The target is a glycosyltransferase subfamily 4-like N-terminal domain-containing protein from Cyanophyceae.

Target sequence: MNWDNNSIVIHSNFPFHVEDWAYPSLKKGIGGSEEAIIYLSQELVRLGYQVTVFNKCGDMEGEYNRVVYKSVDKFNPQDNFNIFIFHRAWTQPMQMKVKAKKLRFGYTTTLNYFRQ

Starting nanobody, numbered sequentially along the chain: QVQLQESGGGLVQAGGSLRLSCAVSGIAASTTITYWYRQAPGKQRELVAIIFSTGYPVYADSAKGRFTISRDNTKNTVYLQMDNLKPEDTAVYYCNAYKRRSEYWGQGTQVTVSS

Modelled complex:
Amino acid sequence: MNWDNNSIVIHSNFPFHVEDWAYPSLKKGIGGSEEAIIYLSQELVRLGYQVTVFNKCGDMEGEYNRVVYKSVDKFNPQDNFNIFIFHRAWTQPMQMKVKAKKLRFGYTTTLNYFRQ
Amino acid sequence: QVQLQESGGGLVQAGGSLRLSCAVSGIAASTTITYWYRQAPGKQRELVAIIFSTGYPVYADSAKGRFTISRDNTKNTVYLQMDNLKPEDTAVYYCNAYKRRSEYWGQGTQVTVSS
């Protein structure tokens, strides 16, 4: 699949103890990493990007504040991305090679970097 | 009911090989994203390898070049081939499968690599 020139895809697949989450989870209280992605994705939409988040969103799969949440099992790493953000998905760096025009990478220690 | 059953662990000398199996029942493994994790005593559980529903594999740096994840859809089984094993690979290995709303774990299989 070829993602549009104004698209941003955020991949965030946290460790096995993370509850399903998306925008509606804010009112129940969730982890700081999940909140950071929700706020970052909304800021990127405000800047004019089409934003899709691949995560463990469960029954909350859908669109909120123009951010699309898709279940991580639907992610295809062989797609052609525009801007790809790999966020704190695992307990250690993984060798996932994606084709993107712009690639941003973060794991456990870079949360504040992505909140800019 | 969905169940994941690991097998193929054991004791092996350094430089040896093992193949771990994760037999999946109750769901098609080809519709999931499947992981191998490991946990050594006193350490945090760490991700070793991923196979996406498309069959695309991803590896941790510690596993790349030595380990191979694969899936046999006719047996509904995910494998971890481990070659050139080192004492540092000693751990309990767990398979984990995720599909929308649901996450499933195996019980783990012990791998012990002696020098």

All structures and effects on binding here were computed predictions, not measurements.

## Candidate 1

Tyr35→Val/Ile50→His was scored against the starting design, the first incumbent, and its predicted binding was worse. The binder's Tyr35 had hydrogen-bonded to target Asn13, while Ile50 lay against target Trp90 and Met94. Polar histidine may have suited that greasy patch poorly, but the candidate could not be placed reliably.

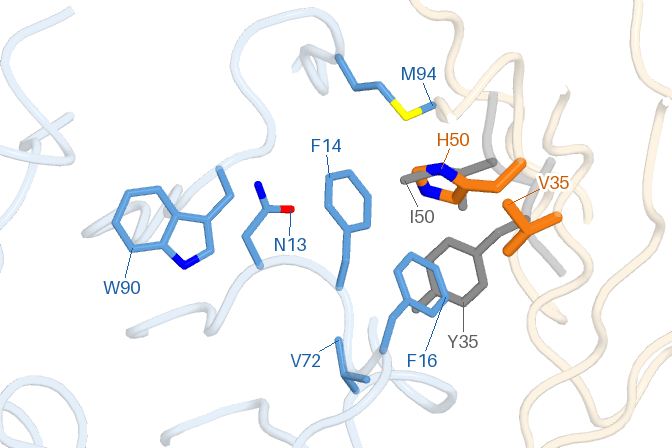
Tyr35→Val/Ile50→His near target Asn13, Trp90 and Met94, with old side chains gray, new ones orange and target residues blue. These views use one predicted model apiece and draw its polar contacts as dashes; the text goes by what most predictions agree on, which may be fewer bonds.

## Candidate 2

Checked in silico, Tyr56→Phe looked like a downgrade. The tyrosine had rested on target Pro77 and Gln78. Phenylalanine keeps the ring, so those contacts did not explain the loss, and no dependable pose emerged.

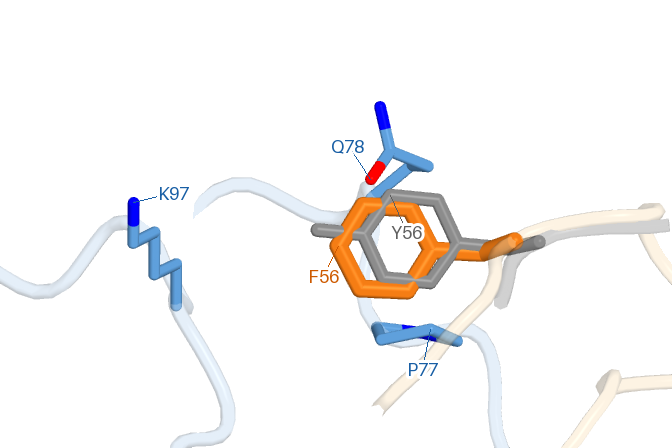
Tyr56→Phe beside target Pro77, Gln78 and Lys97.

## Candidate 3

After Ser53→Tyr/Tyr56→Phe/Tyr98→Arg, the nanobody was predicted to bind more loosely. Ser53 had hydrogen-bonded to the backbone of target Asp73, and Tyr98 had touched target Lys56 and Val72. Arginine might have repelled that lysine, but the pose was uncertain, and Tyr56→Phe had already lost alone.

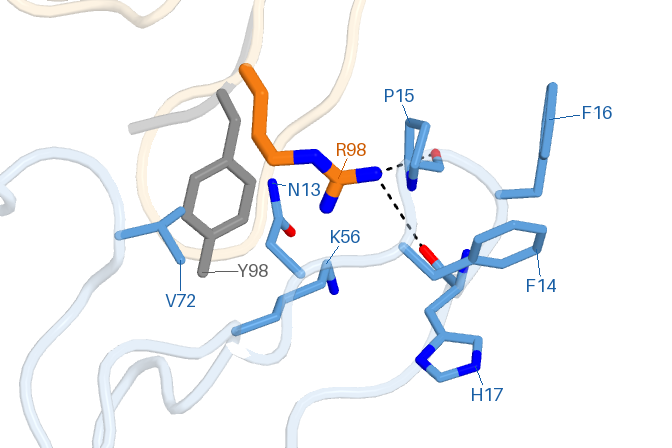
Tyr98→Arg near target Lys56 and Val72.

## Candidate 4

Under Phe52→Leu/Glu103→His, modelled binding was worse. The replacements removed an aromatic ring from target Phe75, Pro77 and Met96, and the negative charge that paired with target Lys56. Either loss could have mattered, and the new contacts were unresolved.

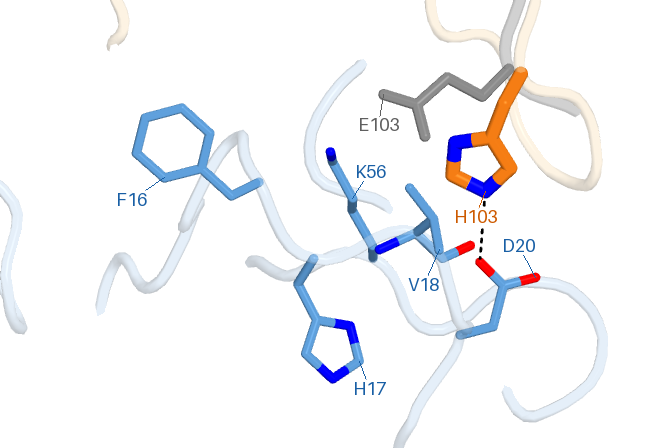
Glu103→His near target His17, Asp20 and Lys56.

## Candidate 5

Tyr35→Lys/Arg100→Asn was predicted to be detrimental. Tyr35 had bonded to target Asn13, and Arg100 had reached target Gly58 and formed a salt bridge with Glu61. Short, neutral asparagine cannot keep that bridge, though without a trustworthy pose the cause stayed open.

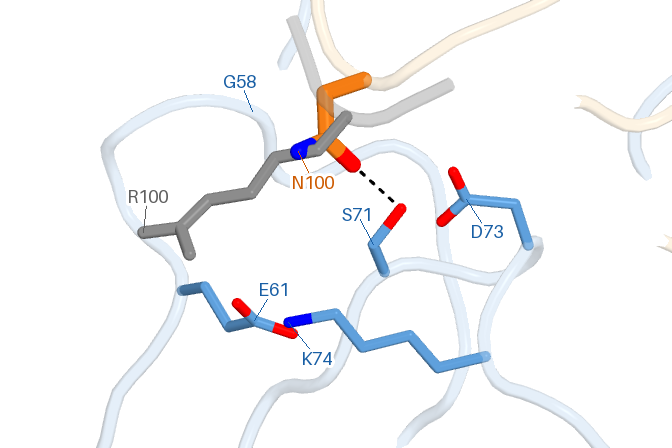
Arg100→Asn near target Gly58, Glu61 and Asp73.

## Candidate 6

Thr31→Ile/Tyr59→Phe/Arg100→Gly was judged worse than the incumbent in predicted binding. Thr31 had only grazed target Asp73, and Tyr59 had bonded to target Gln95 through its backbone. Glycine removed the arginine side chain and may have loosened the binder's CDR3 loop, but the placement was unclear. The starting design remained the incumbent.

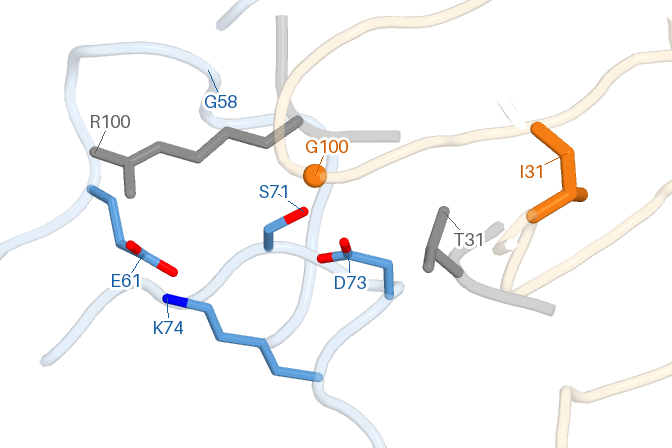
Thr31→Ile/Arg100→Gly near target Glu61 and Asp73.

## Candidate 7

In silico, Tyr35→Trp/Phe52→Tyr/Tyr98→Leu looked like an upgrade, and it became the incumbent. Trp35 traded the hydrogen bond to target Asn13 for packing against Phe14. Tyr52 kept the ring contacts with target Phe75, Pro77 and Met96 and added a hydrogen bond to His11. Leu98 still touched target Lys56 but left Val72.

The binder's Ile33 and Ile50 also gained contact with target Phe14, and its Thr54 with target Asn76. Better burial of Phe14 and the new hydrogen bond plausibly helped, though no replacement was tested alone.

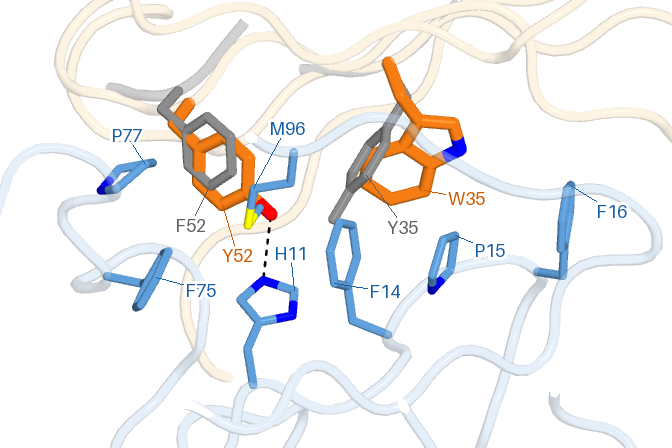
Tyr35→Trp/Phe52→Tyr among target His11, Phe14, Phe75 and Met96.

## Candidate 8

After Ile33→Leu/Arg100→Ser, the nanobody was expected to bind tighter, and both replacements were kept. Leu33 added target Val72 to the contacts with Phe14 and Asp73. Ser100 gave up the salt bridge to target Glu61, but its backbone bonded to target Ser71 as well as Asp73. A closer fit may have outweighed losing both that bridge and the hydrogen bond from binder Ser53.

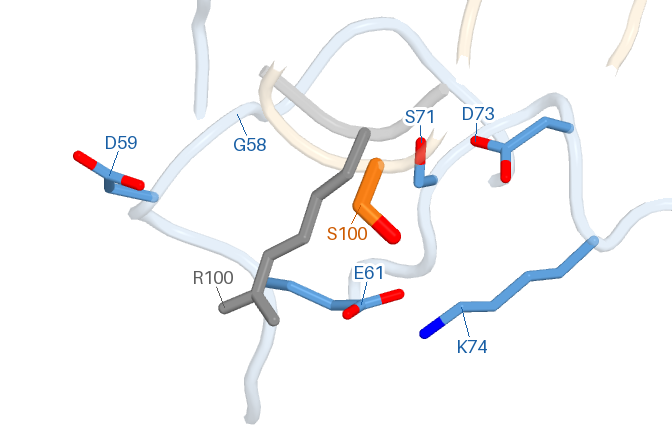
Arg100→Ser beside target Glu61, Ser71 and Asp73.

## Candidate 9

With Tyr56→Asn, computed binding was worse. Asparagine still touched target Pro77 and Gln78, and exchanged a hydrogen bond to the Lys97 backbone for one to Gln78. Binder Val58 also lost contact with target Met96. The small amide probably covered this surface less well than a ring.

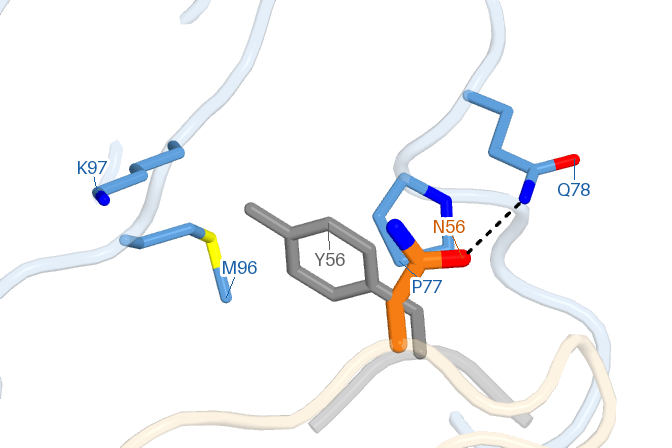
Tyr56→Asn beside target Pro77, Gln78 and Lys97.

## Candidate 10

Tyr52→Leu/Leu98→Tyr was predicted to be strongly detrimental, and no reliable pose was found. Leucine at 52 could offer neither the hydrogen bond to target His11 nor a flat ring against Phe75, Pro77 and Met96. Restoring tyrosine at 98, where leucine had by then settled against target Asp73, may also have contributed.

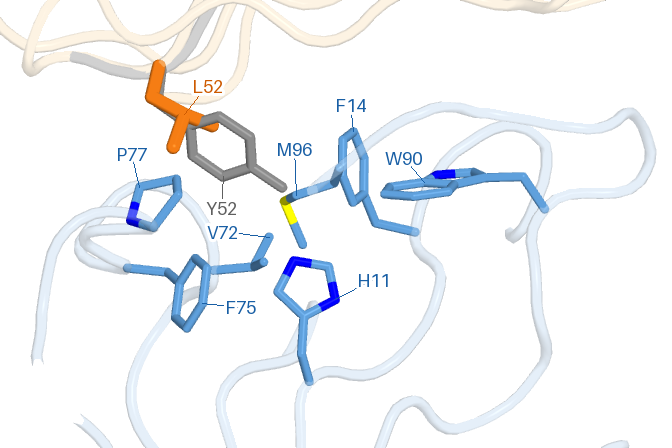
Tyr52→Leu overlaid on the earlier pose, near target His11, Phe75 and Met96.

## Candidate 11

Thr54→Val was compared with the incumbent, and its predicted binding was better, so it was carried forward. Both residues lay against target Asn76. Valine swaps a hydroxyl for a methyl and may be easier to bury, but the unchanged contacts did not explain the gain.

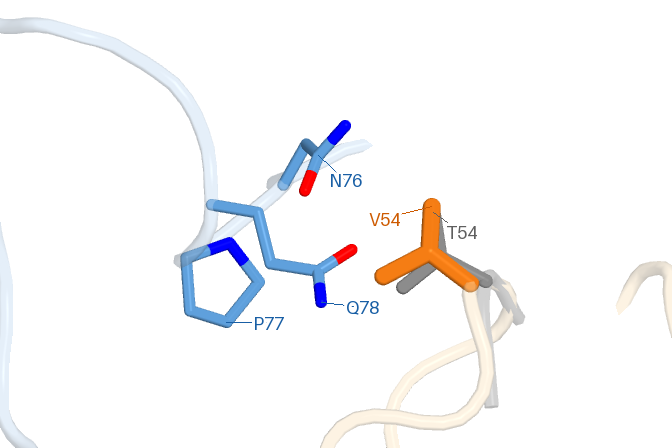
Thr54→Val beside target Asn76, Pro77 and Gln78.

## Candidate 12

Tyr52→Lys looked like a large downgrade in silico, leaving the nanobody without a convincing placement. This replacement isolated position 52. A flexible, charged chain was probably a poor substitute for a ring that nestled against target Phe75, Pro77 and Met96 while bonding to His11.

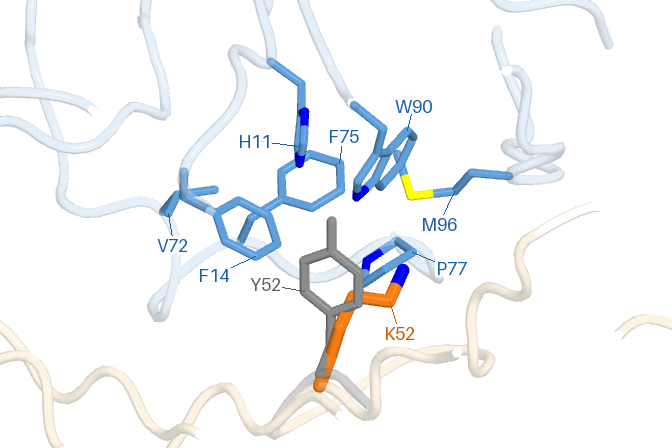
Tyr52→Lys overlaid on the earlier pose, near target His11, Phe75 and Pro77.

## Candidate 13

After Trp35→Asp/Val58→Tyr, the nanobody was predicted to bind far more loosely. Trp35 had covered target Phe14 and Pro15, whereas aspartate made no lasting contact. Tyr58 left target Trp90 and Met94 for Phe86 and Gln95, keeping Met96. Binder Leu33 lost target Phe14, and binder Arg45 lost target Phe16 and His17, suggesting a weakened hold on that whole loop.

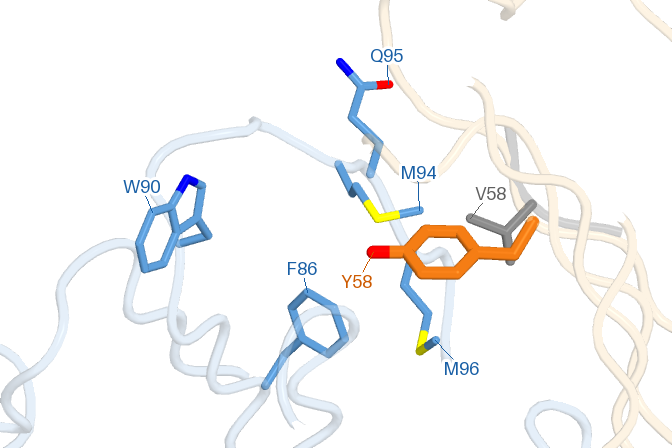
Val58→Tyr among target Phe86, Trp90, Met94 and Met96.

## Candidate 14

Under Ala28→Pro/Ser53→Ala/Tyr56→Phe, modelled binding was about the same, and the incumbent stayed. Position 28 made no steady contact, and 53 only brushed target Asp73. Phe56 kept target Pro77 and Gln78 but lost the bond to Lys97, while binder Ala60 lost target Gln92. The hydroxyl at 56 seemed dispensable here, unlike in the starting design.

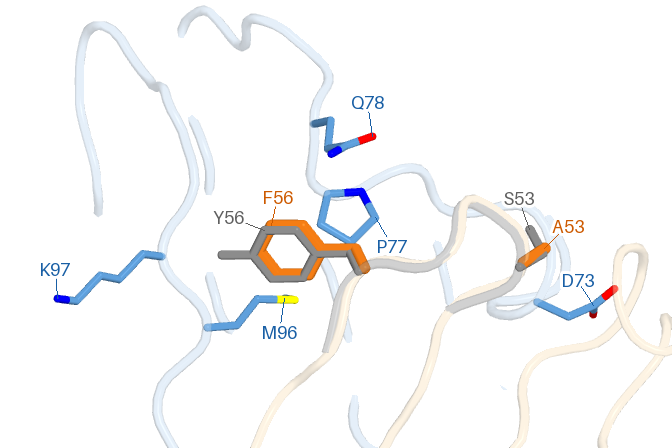
Ser53→Ala/Tyr56→Phe near target Asp73, Pro77 and Gln78.

## Candidate 15

Tyr52→Ser/Tyr59→Met was expected to harm binding severely, and its pose was unresolved. Serine has a hydroxyl but was presumably too short to reach target His11 or fill the ring's space. Tyr59 had only skimmed target Met94 and Gln95, making position 52 the likelier cause.

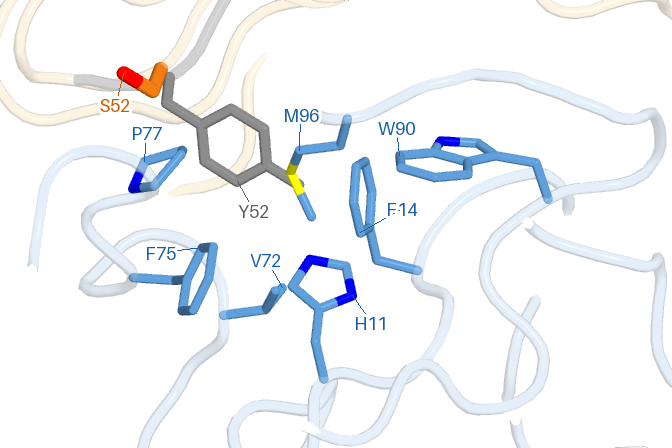
Tyr52→Ser overlaid on the earlier pose, near target His11, Phe75 and Met96.

## Candidate 16

Ser53→Ala was scored alone, and its predicted binding was roughly equivalent, so it was not kept. Either residue made only glancing contact with target Asp73. Binder Ala60 again lost target Gln92, apparently at little cost.

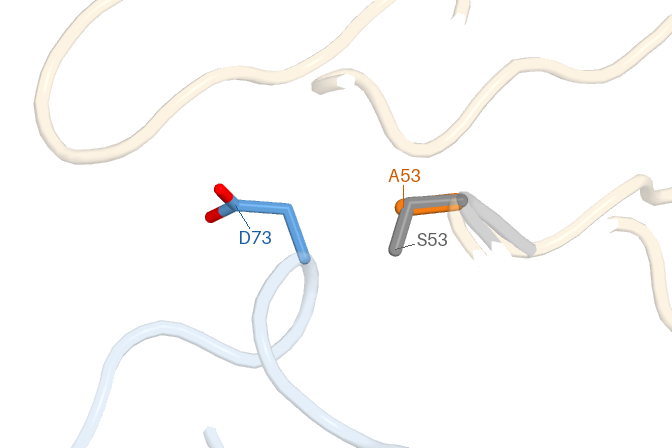
Ser53→Ala beside target Asp73.

## Candidate 17

Checked computationally, Trp35→Tyr/Ile50→Val/Ser53→Lys looked like a downgrade. Tyr35 lost target Phe14 and Pro15, Val50 fell short of target Phe14, Trp90 and Met94, and Lys53 hardly reached target Asp73 and Lys74. Other binder contacts with target Phe14, Phe16 and His17 also disappeared. The smaller side chains at 35 and 50 probably left the hydrophobic centre underfilled.

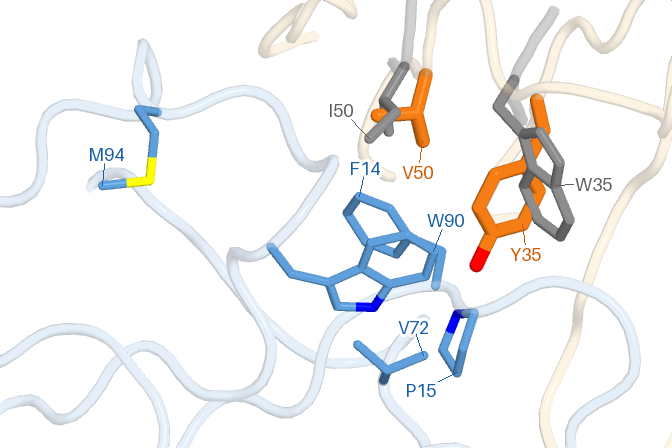
Trp35→Tyr/Ile50→Val near target Phe14, Pro15, Trp90 and Met94.

## Candidate 18

After Tyr52→Ile/Val54→Leu/Tyr59→Met, predicted binding was much looser, with no credible pose. Isoleucine is hydrophobic but lacks the ring and the hydroxyl that had bonded to target His11. That fitted the other losses at 52, although enlarging residue 54 beside target Asn76 or changing the peripheral Tyr59 could have added to it.

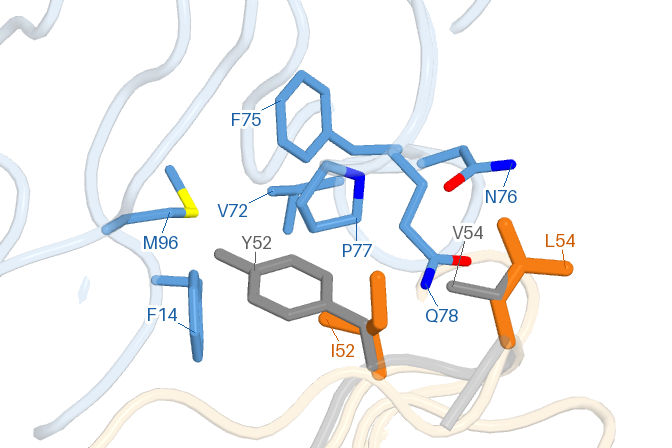
Tyr52→Ile/Val54→Leu overlaid on the earlier pose, near target Phe75, Asn76 and Pro77.

## What the target wants

The best design was candidate 11, predicted to bind far better than the start. It carried Ile33→Leu/Tyr35→Trp/Phe52→Tyr/Thr54→Val/Tyr98→Leu/Arg100→Ser.

Final sequence: QVQLQESGGGLVQAGGSLRLSCAVSGIAASTTLTWWYRQAPGKQRELVAIIYSVGYPVYADSAKGRFTISRDNTKNTVYLQMDNLKPEDTAVYYCNALKSRSEYWGQGTQVTVSS

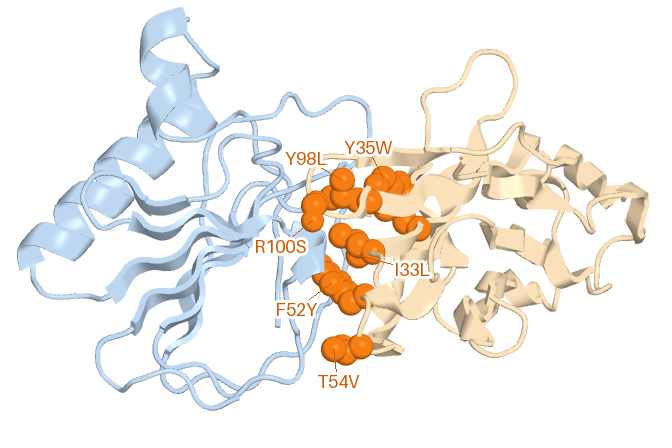
The final complex, with the target pale blue, the binder pale orange and side chains that differ from the start as orange spheres.

The predictions favored a well-filled hydrophobic centre, with binder Leu33, Trp35 and Ile50 around target Phe14, and binder Leu47, Ile50 and Val58 over target Trp90 and Met94. At binder position 52 they favored tyrosine, which combined ring packing with a hydrogen bond to target His11.

Around that centre, they favored an aromatic ring at binder position 56, valine over threonine at 54 and, within combined replacements, leucine at 98 and serine at 100. Binder Arg101 and Glu103 retained salt bridges to target Asp59 and Lys56, respectively, though neither was tested alone. Position 53 accepted serine or alanine.

The predictions argued against shrinking or adding polarity to the side chains at 35 and 50, and above all against replacing Tyr52: every candidate that did so fared far worse.